Client: The target is a BrnT family toxin from Pseudomonadota: MKFEWDEDKSVRNARKRGLPFEFAVPMFDGPCLEVSDDRQDYGETRIKALGVVSGRVLVCVYTWRGGNRRIISLRKANRKEADEYDRTFPG

The starting minibinder is: MARRRARELAAHIRELERLLRELAAMPEEGGEELAIELIRDLVREGAEALARGEVPTERQVRFYRRLVGYLERLIRRREAR

Predicted complex (target, then binder):
């Protein structure tokens, strides 16, 4: 398994943002724009990734747990983020 | 086998189509609209890929199966009091 997450958090994310964490999985099958996300002190490095699922740019925050990506949050990219993704990976 | 994966994906797509119809017959509720929209698009994309003769990966088959589970749970949540 290359992904893991807290199922209760996935359910809450789906209710709040319309995105269960399952949608992060195919996001990483294509090109991703990744940066370290250190805006919150969690005691470990978190990575913010921009990627595409079915024509929509999504933003996933995750951390590495061994060889797995542990998904922390998932949301739709805003206009600025989607533009940044498109500039980085022109189609 | 490649034929097994294609048959499994096709079965998941049919189930997703059924569940999406069931969901559409329920009263509209706010929330999770993005997930439903994405699933509709992914069902269309998967069906088109199979029609082109593309062989799905095991990861793709597992992903569509997870979508079935998600829609089943969503419908059950909307039916619960």
């Amino acid at each position: 398994m290359k992904f893991e997450w807290d199922e209760d958090k996935s359910v809450r994310n789906a209710r709040k943002r319309g995105l269960p964490f399952e949608f992060a999985v195919p996001m990483f099958d294509g090109p991703c724009l990744e940066v370290s996300d250190d805006r919150q002190d969690y005691g470990e490095t978190r990575i913010k990734a921009l990627g595409v699922v079915s024509g929509r740019v999504l933003v996933c925050v995750y951390t590495w747990r061994g060889g797995n990506r542990r998904i922390i949050s998932l949301r739709k990219a805003n206009r600025k983020e989607a533009d940044e993704y498109d500039r980085t990976f022109p189609g | 086998m490649a034929r097994r994966r294609a048959r499994e994906l096709a079965a998941h797509i049919r189930e997703l189509e059924r569940l999406l119809r069931e969901l559409a017959a329920m009263p509209e509720e706010g929330g999770e609209e993005l997930a439903i929209e994405l699933i509709r698009d992914l069902v269309r994309e998967g069906a088109e890929a199979l029609a082109r003769g593309e062989v799905p990966t095991e990861r793709q088959v597992r992903f569509y199966r997870r979508l079935v589970g998600y829609l089943e749970r969503l419908i059950r949540r909307r039916e619960a009091r």

Consultant: Every structure and every change in binding here is predicted, not measured.

Client: Say we engineer L34Y into the binder's helix 2, where leucine touches target G18, L19 and K76. Gain, loss, or no real change in predicted binding?

Consultant: No real change, so the start remains the working design. Tyrosine keeps those contacts and hydrogen-bonds to target R56, but binder E37 loses its salt bridge to R56. The two effects may cancel.

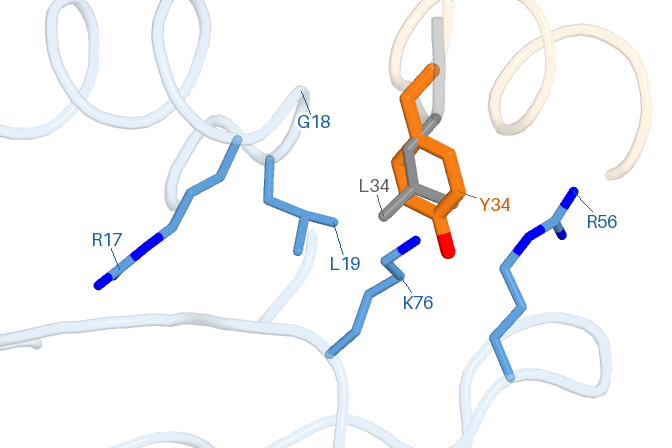
L34Y, with the old side chain gray, the new one orange, and target residues including G18, R56 and K76 blue. Here and below, any dashes link polar atoms that lie close in one sampled model; some don't hold up in repeat predictions, and the text doesn't count them.

Client: Binder E45 hydrogen-bonds to target S54, while R59 meets target V25 and D29, R66 touches E22, and R77 lies near R15. Is E45T/R59L/R66Y/R77E predicted to bind tighter or looser?

Consultant: Looser. The S54 hydrogen bond and D29 salt bridge disappear, as does binder R73's bridge to target E22. Those losses probably contribute, though no single edit can be blamed.

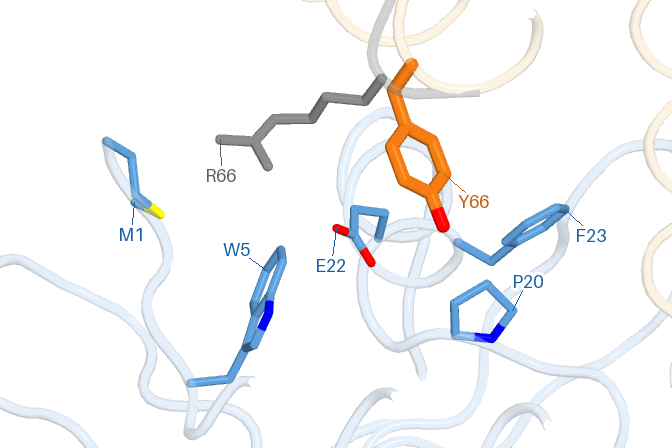
R66Y beside target W5, P20, E22 and F23.

Client: Binder loop residue E32 rests against target A14 and R15. Does E32M show enhanced predicted affinity?

Consultant: No, diminished. Methionine keeps only A14, and binder R66 leaves target E22. An acid probably suits the positively charged R15 better.

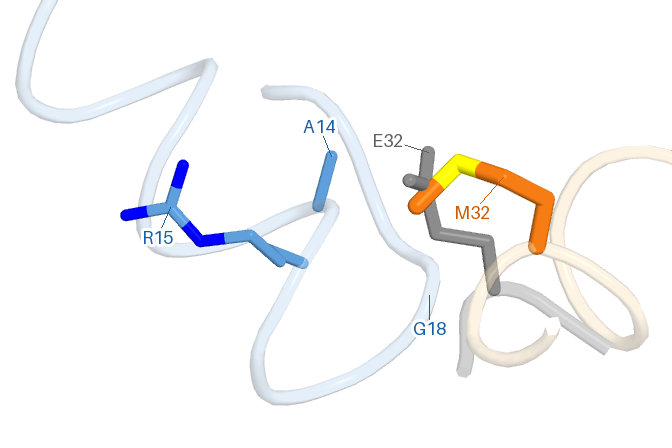
E32M beside target A14, R15 and G18.

Client: Say we combine E32R/L34Y/F63H/R66K, changing the residues that touch target R15, G18, F23 and E22, respectively. Predicted gain, loss, or no real change?

Consultant: A large loss, with no reliable placement of the binder. Repulsion from target R15 and poorer nonpolar cover for F23 are both plausible, but cannot be separated.

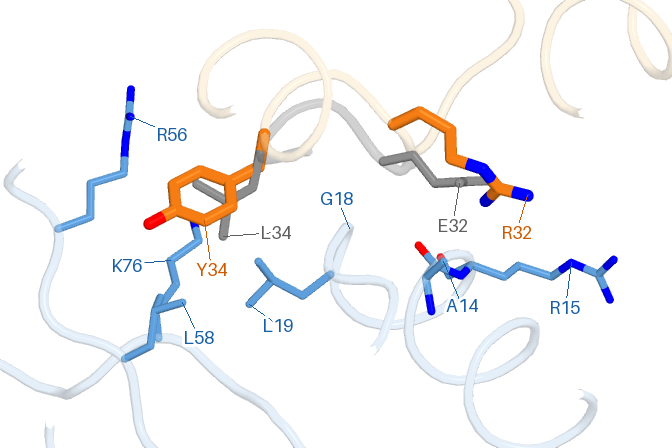
L34Y and E32R near target R15, G18, R56 and K76.

Client: In binder helix 3, R59 touches target V25 and forms a salt bridge with D29. Is R59K modelled as tighter or looser?

Consultant: Tighter, and it enters the working design. Lysine keeps the bridge but leaves V25, and contacts with target K76 and E22 drop away elsewhere. These changes don't explain the improvement.

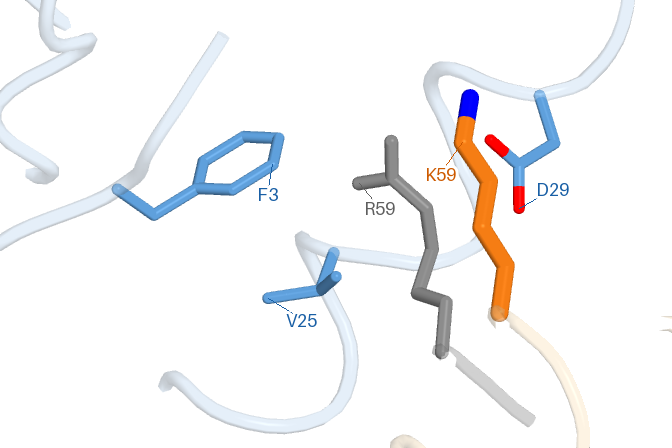
R59K beside target F3, V25 and D29.

Client: Binder F63, also in helix 3, lies against target F23 and P26. Does F63L enhance computed affinity?

Consultant: No, it diminishes it. Leucine touches target E22 and P26 but misses F23. Contacts shift elsewhere too, but losing the packing between two aromatic rings is the likely cost.

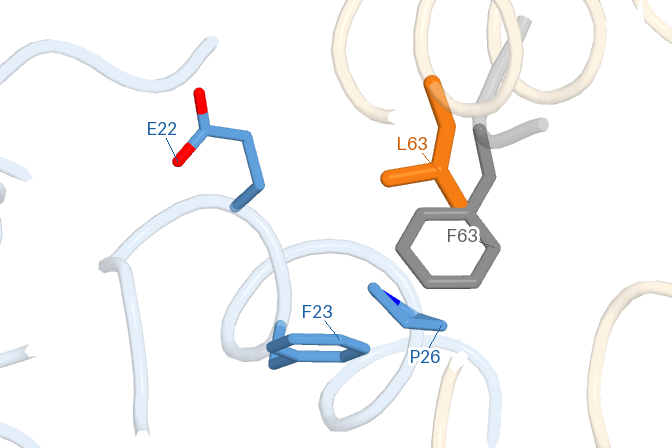
F63L beside target E22, F23 and P26.

Client: Say we put L38W into helix 2, where leucine contacts target F23 and R56. Is a gain, a loss, or no real change expected?

Consultant: A gain, so W38 joins K59 in the working design. Tryptophan keeps both contacts and adds target L19, V53 and L58. Covering this hydrophobic patch apparently outweighs losing the backbone hydrogen bond between binder A35 and target G18.

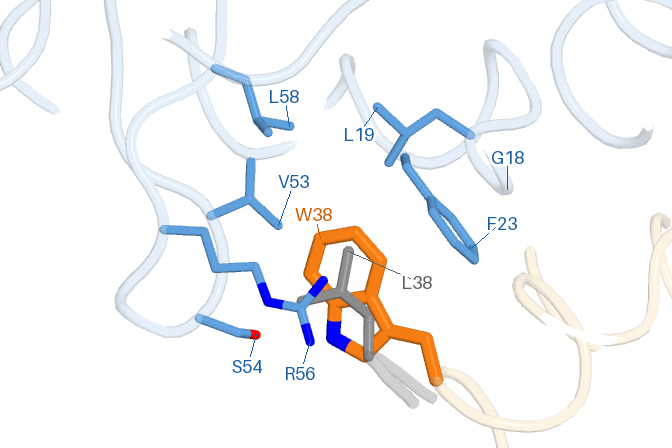
L38W among target L19, F23, V53, R56 and L58.

Client: Binder R77, late in helix 3, now bridges to target E7, touches V11 and sits near R15. Is R77F predicted to be tighter or looser?

Consultant: Far looser. Phenylalanine leans on R15 but gives up E7 and V11. Removing a like-charge pairing seems poor compensation for that salt bridge and packing.

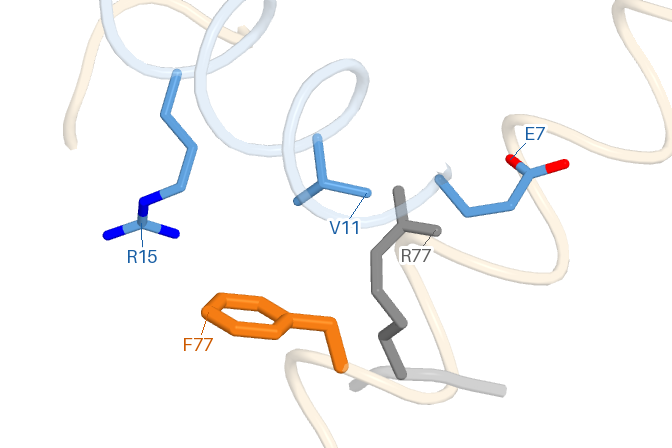
R77F beside target E7, V11 and R15.

Client: In mid-helix 3, binder R66 now contacts target W5, E22 and V25. Does R66F show enhanced modelled affinity?

Consultant: No, greatly diminished. The ring settles on target E22, F23 and P26, the binder shifts, and its E32 loses target A14 and R15. The ring may favor a position that pulls the loop away.

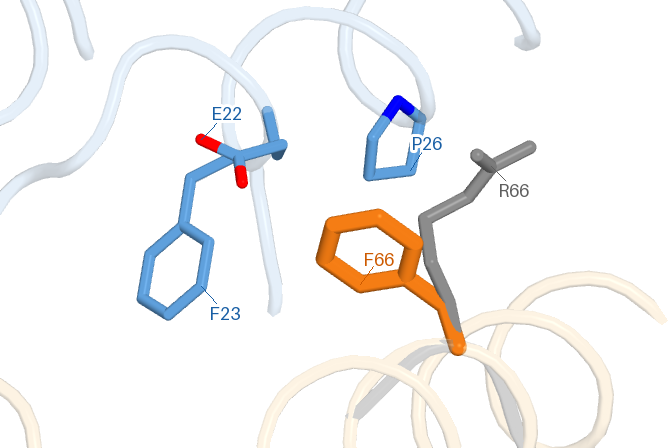
R66F near target E22, F23 and P26, with the old binder laid onto the new pose.

Client: Say we introduce L34P, where the binder's leucine now only grazes target G18. Gain, loss, or no real change in the prediction?

Consultant: Loss. Proline grazes G18 too, but binder W38 loses target V53. Proline constrains the backbone and may disturb how helix 2 presents the tryptophan.

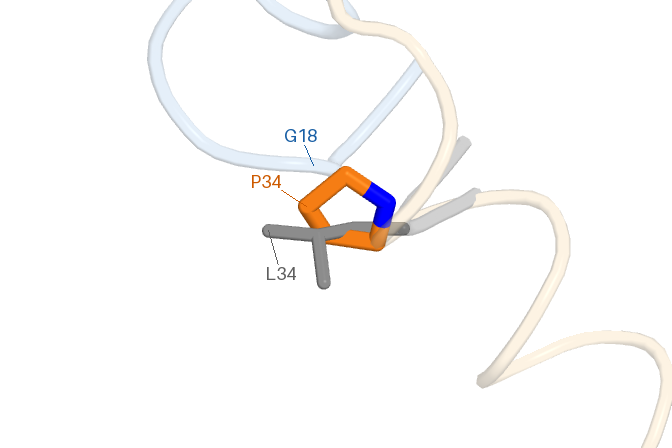
L34P beside target G18.

Client: Binder E32 now forms a salt bridge with target R15, while binder I39, F63 and L67 all touch target F23. Is E32F/I39R/F63Y/L67F computed to bind tighter or looser?

Consultant: Far looser, and no dependable bound arrangement emerges. Removing the acid while rebuilding the cluster around F23 probably disrupts too much, though each edit's share is unknown.

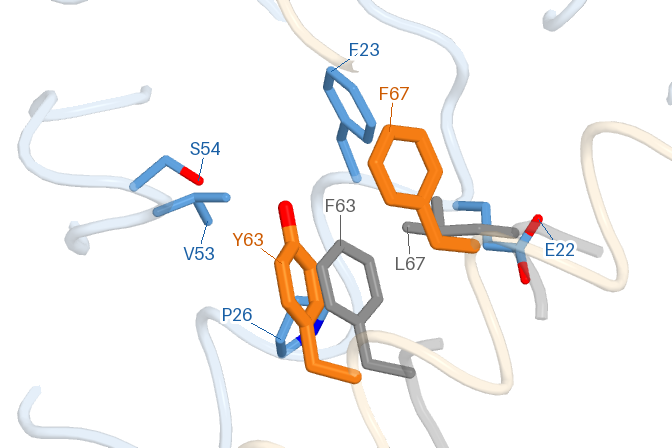
F63Y and L67F near target F23, P26 and V53.

Client: Binder E45 skims target S54, F63 covers target F23 and P26, Y70 meets P20 and E22, and R77 pairs with E7. Does E45Y/F63V/Y70R/R77Y enhance predicted affinity?

Consultant: No, it falls sharply, and the complex is too uncertain to read contacts from. Losing two aromatic contacts and a salt bridge together could account for it.

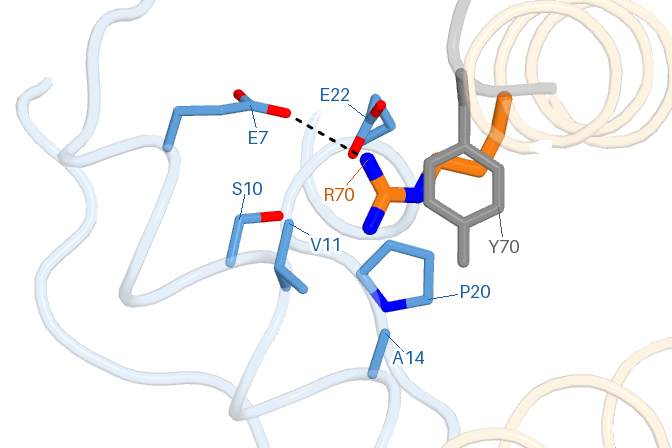
Y70R near target E7, V11, P20 and E22.

Client: Say we make E32M/I39F/F63Q/R66E, where E32 pairs with target R15, I39 and F63 touch target F23, and R66 meets target W5, E22 and V25. Predicted gain, loss, or no real change?

Consultant: A large loss, with the binder's position unresolved. E32M is already unfavorable alone in the starting design. A polar glutamine by F23 and an acid by E22 may add to the cost.

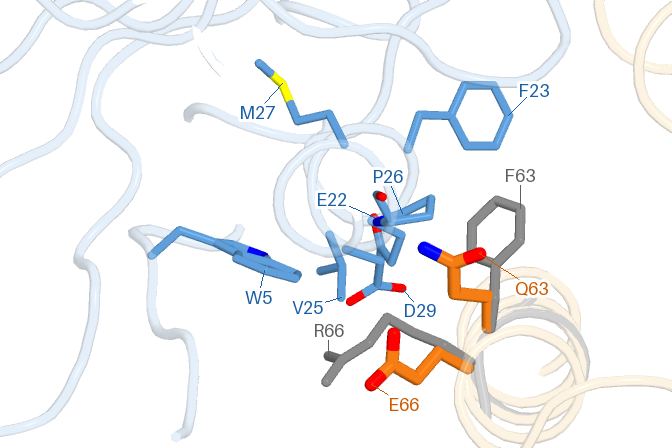
F63Q and R66E near target E22, F23 and P26, with the variant laid onto the earlier pose.

Client: Is I39R alone, replacing the helix 2 isoleucine against target F23, expected to be tighter or looser?

Consultant: Far looser, again without a trustworthy docking. The likely problem is burying a long, charged side chain in a hydrophobic cluster. This edit could suffice to explain the earlier combination containing it.

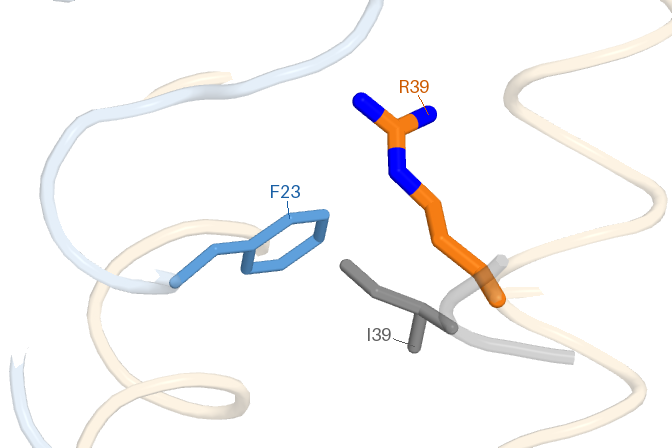
I39R beside target F23, with the variant laid onto the earlier pose.

Client: E32D shortens the binder's loop acid, which touches target A14 and bridges to R15. Is predicted affinity enhanced?

Consultant: No, greatly diminished. Aspartate scarcely reaches either residue, while binder Y70 loses target E22 and binder R77 loses its bridge to E7. Together with E32M, this suggests that both charge and reach matter.

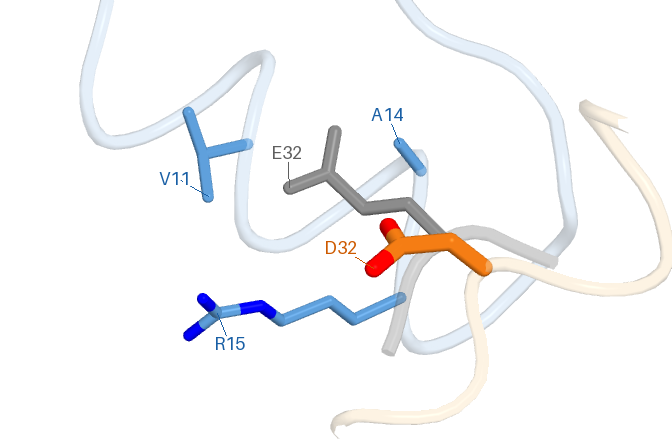
E32D beside target V11, A14 and R15.

Client: Say we engineer L34Y/D41E/Q60K/R66L. Binder L34 grazes target G18, D41 in helix 2 and Q60 in helix 3 have no stable target partner, and R66 touches target W5, E22 and V25. Gain, loss, or no real change in computed binding?

Consultant: Gain, and all four enter the working design. Y34 touches target G18 and K76 and hydrogen-bonds to R56, with which the longer E41 forms a salt bridge. L66 retains E22 and V25, while K60 finds no lasting partner. Binder R62 also gains a bridge to target D29. Engaging R56 may help, but no edit can take the credit, and L34Y alone is neutral in the starting design.

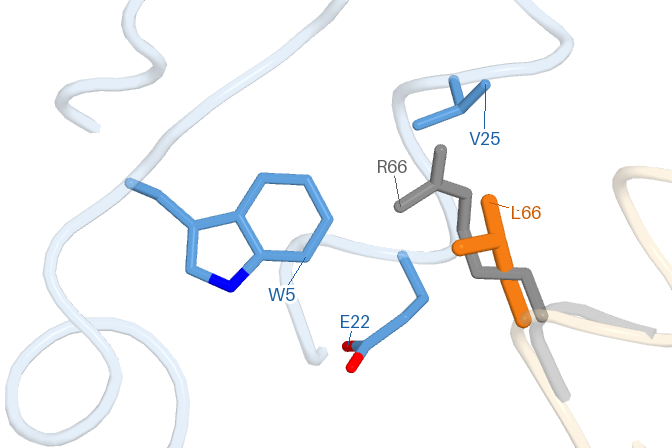
R66L beside target W5, E22 and V25.

Client: Which design comes out best overall?

Consultant: The one carrying L34Y/L38W/D41E/R59K/Q60K/R66L, predicted to bind far better than the start, with a confidently modelled interface: MARRRARELAAHIRELERLLRELAAMPEEGGEEYAIEWIRELVREGAEALARGEVPTEKKVRFYRLLVGYLERLIRRREAR

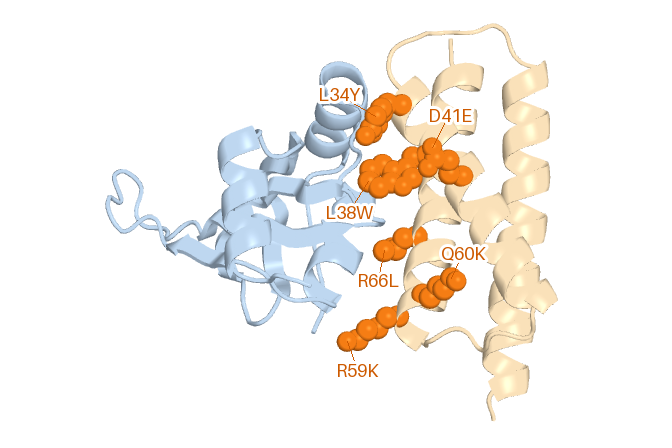
The final complex, with the target pale blue, the binder pale orange, and side chains that differ from the start as orange spheres.

Client: What does this target want from a binder?

Consultant: The predictions favor a hydrophobic cluster around target F23, built from binder A35, W38, I39, F63 and L67, with Y70 on neighboring target P20. Large aromatics do better than leucine at 38 and 63.

Around that cluster, they favor complementary charges with enough reach: glutamate at 32 for target R15, lysine at 59 for target D29, and arginines at 73 and 77 by the target's acidic E7 and E22. Binder Y34 and E41 facing target R56, along with L66, have support only as part of a combination.

They disfavor arginine at 39, proline at 34, phenylalanine at 66 or 77, and shortening or neutralizing the acid at 32.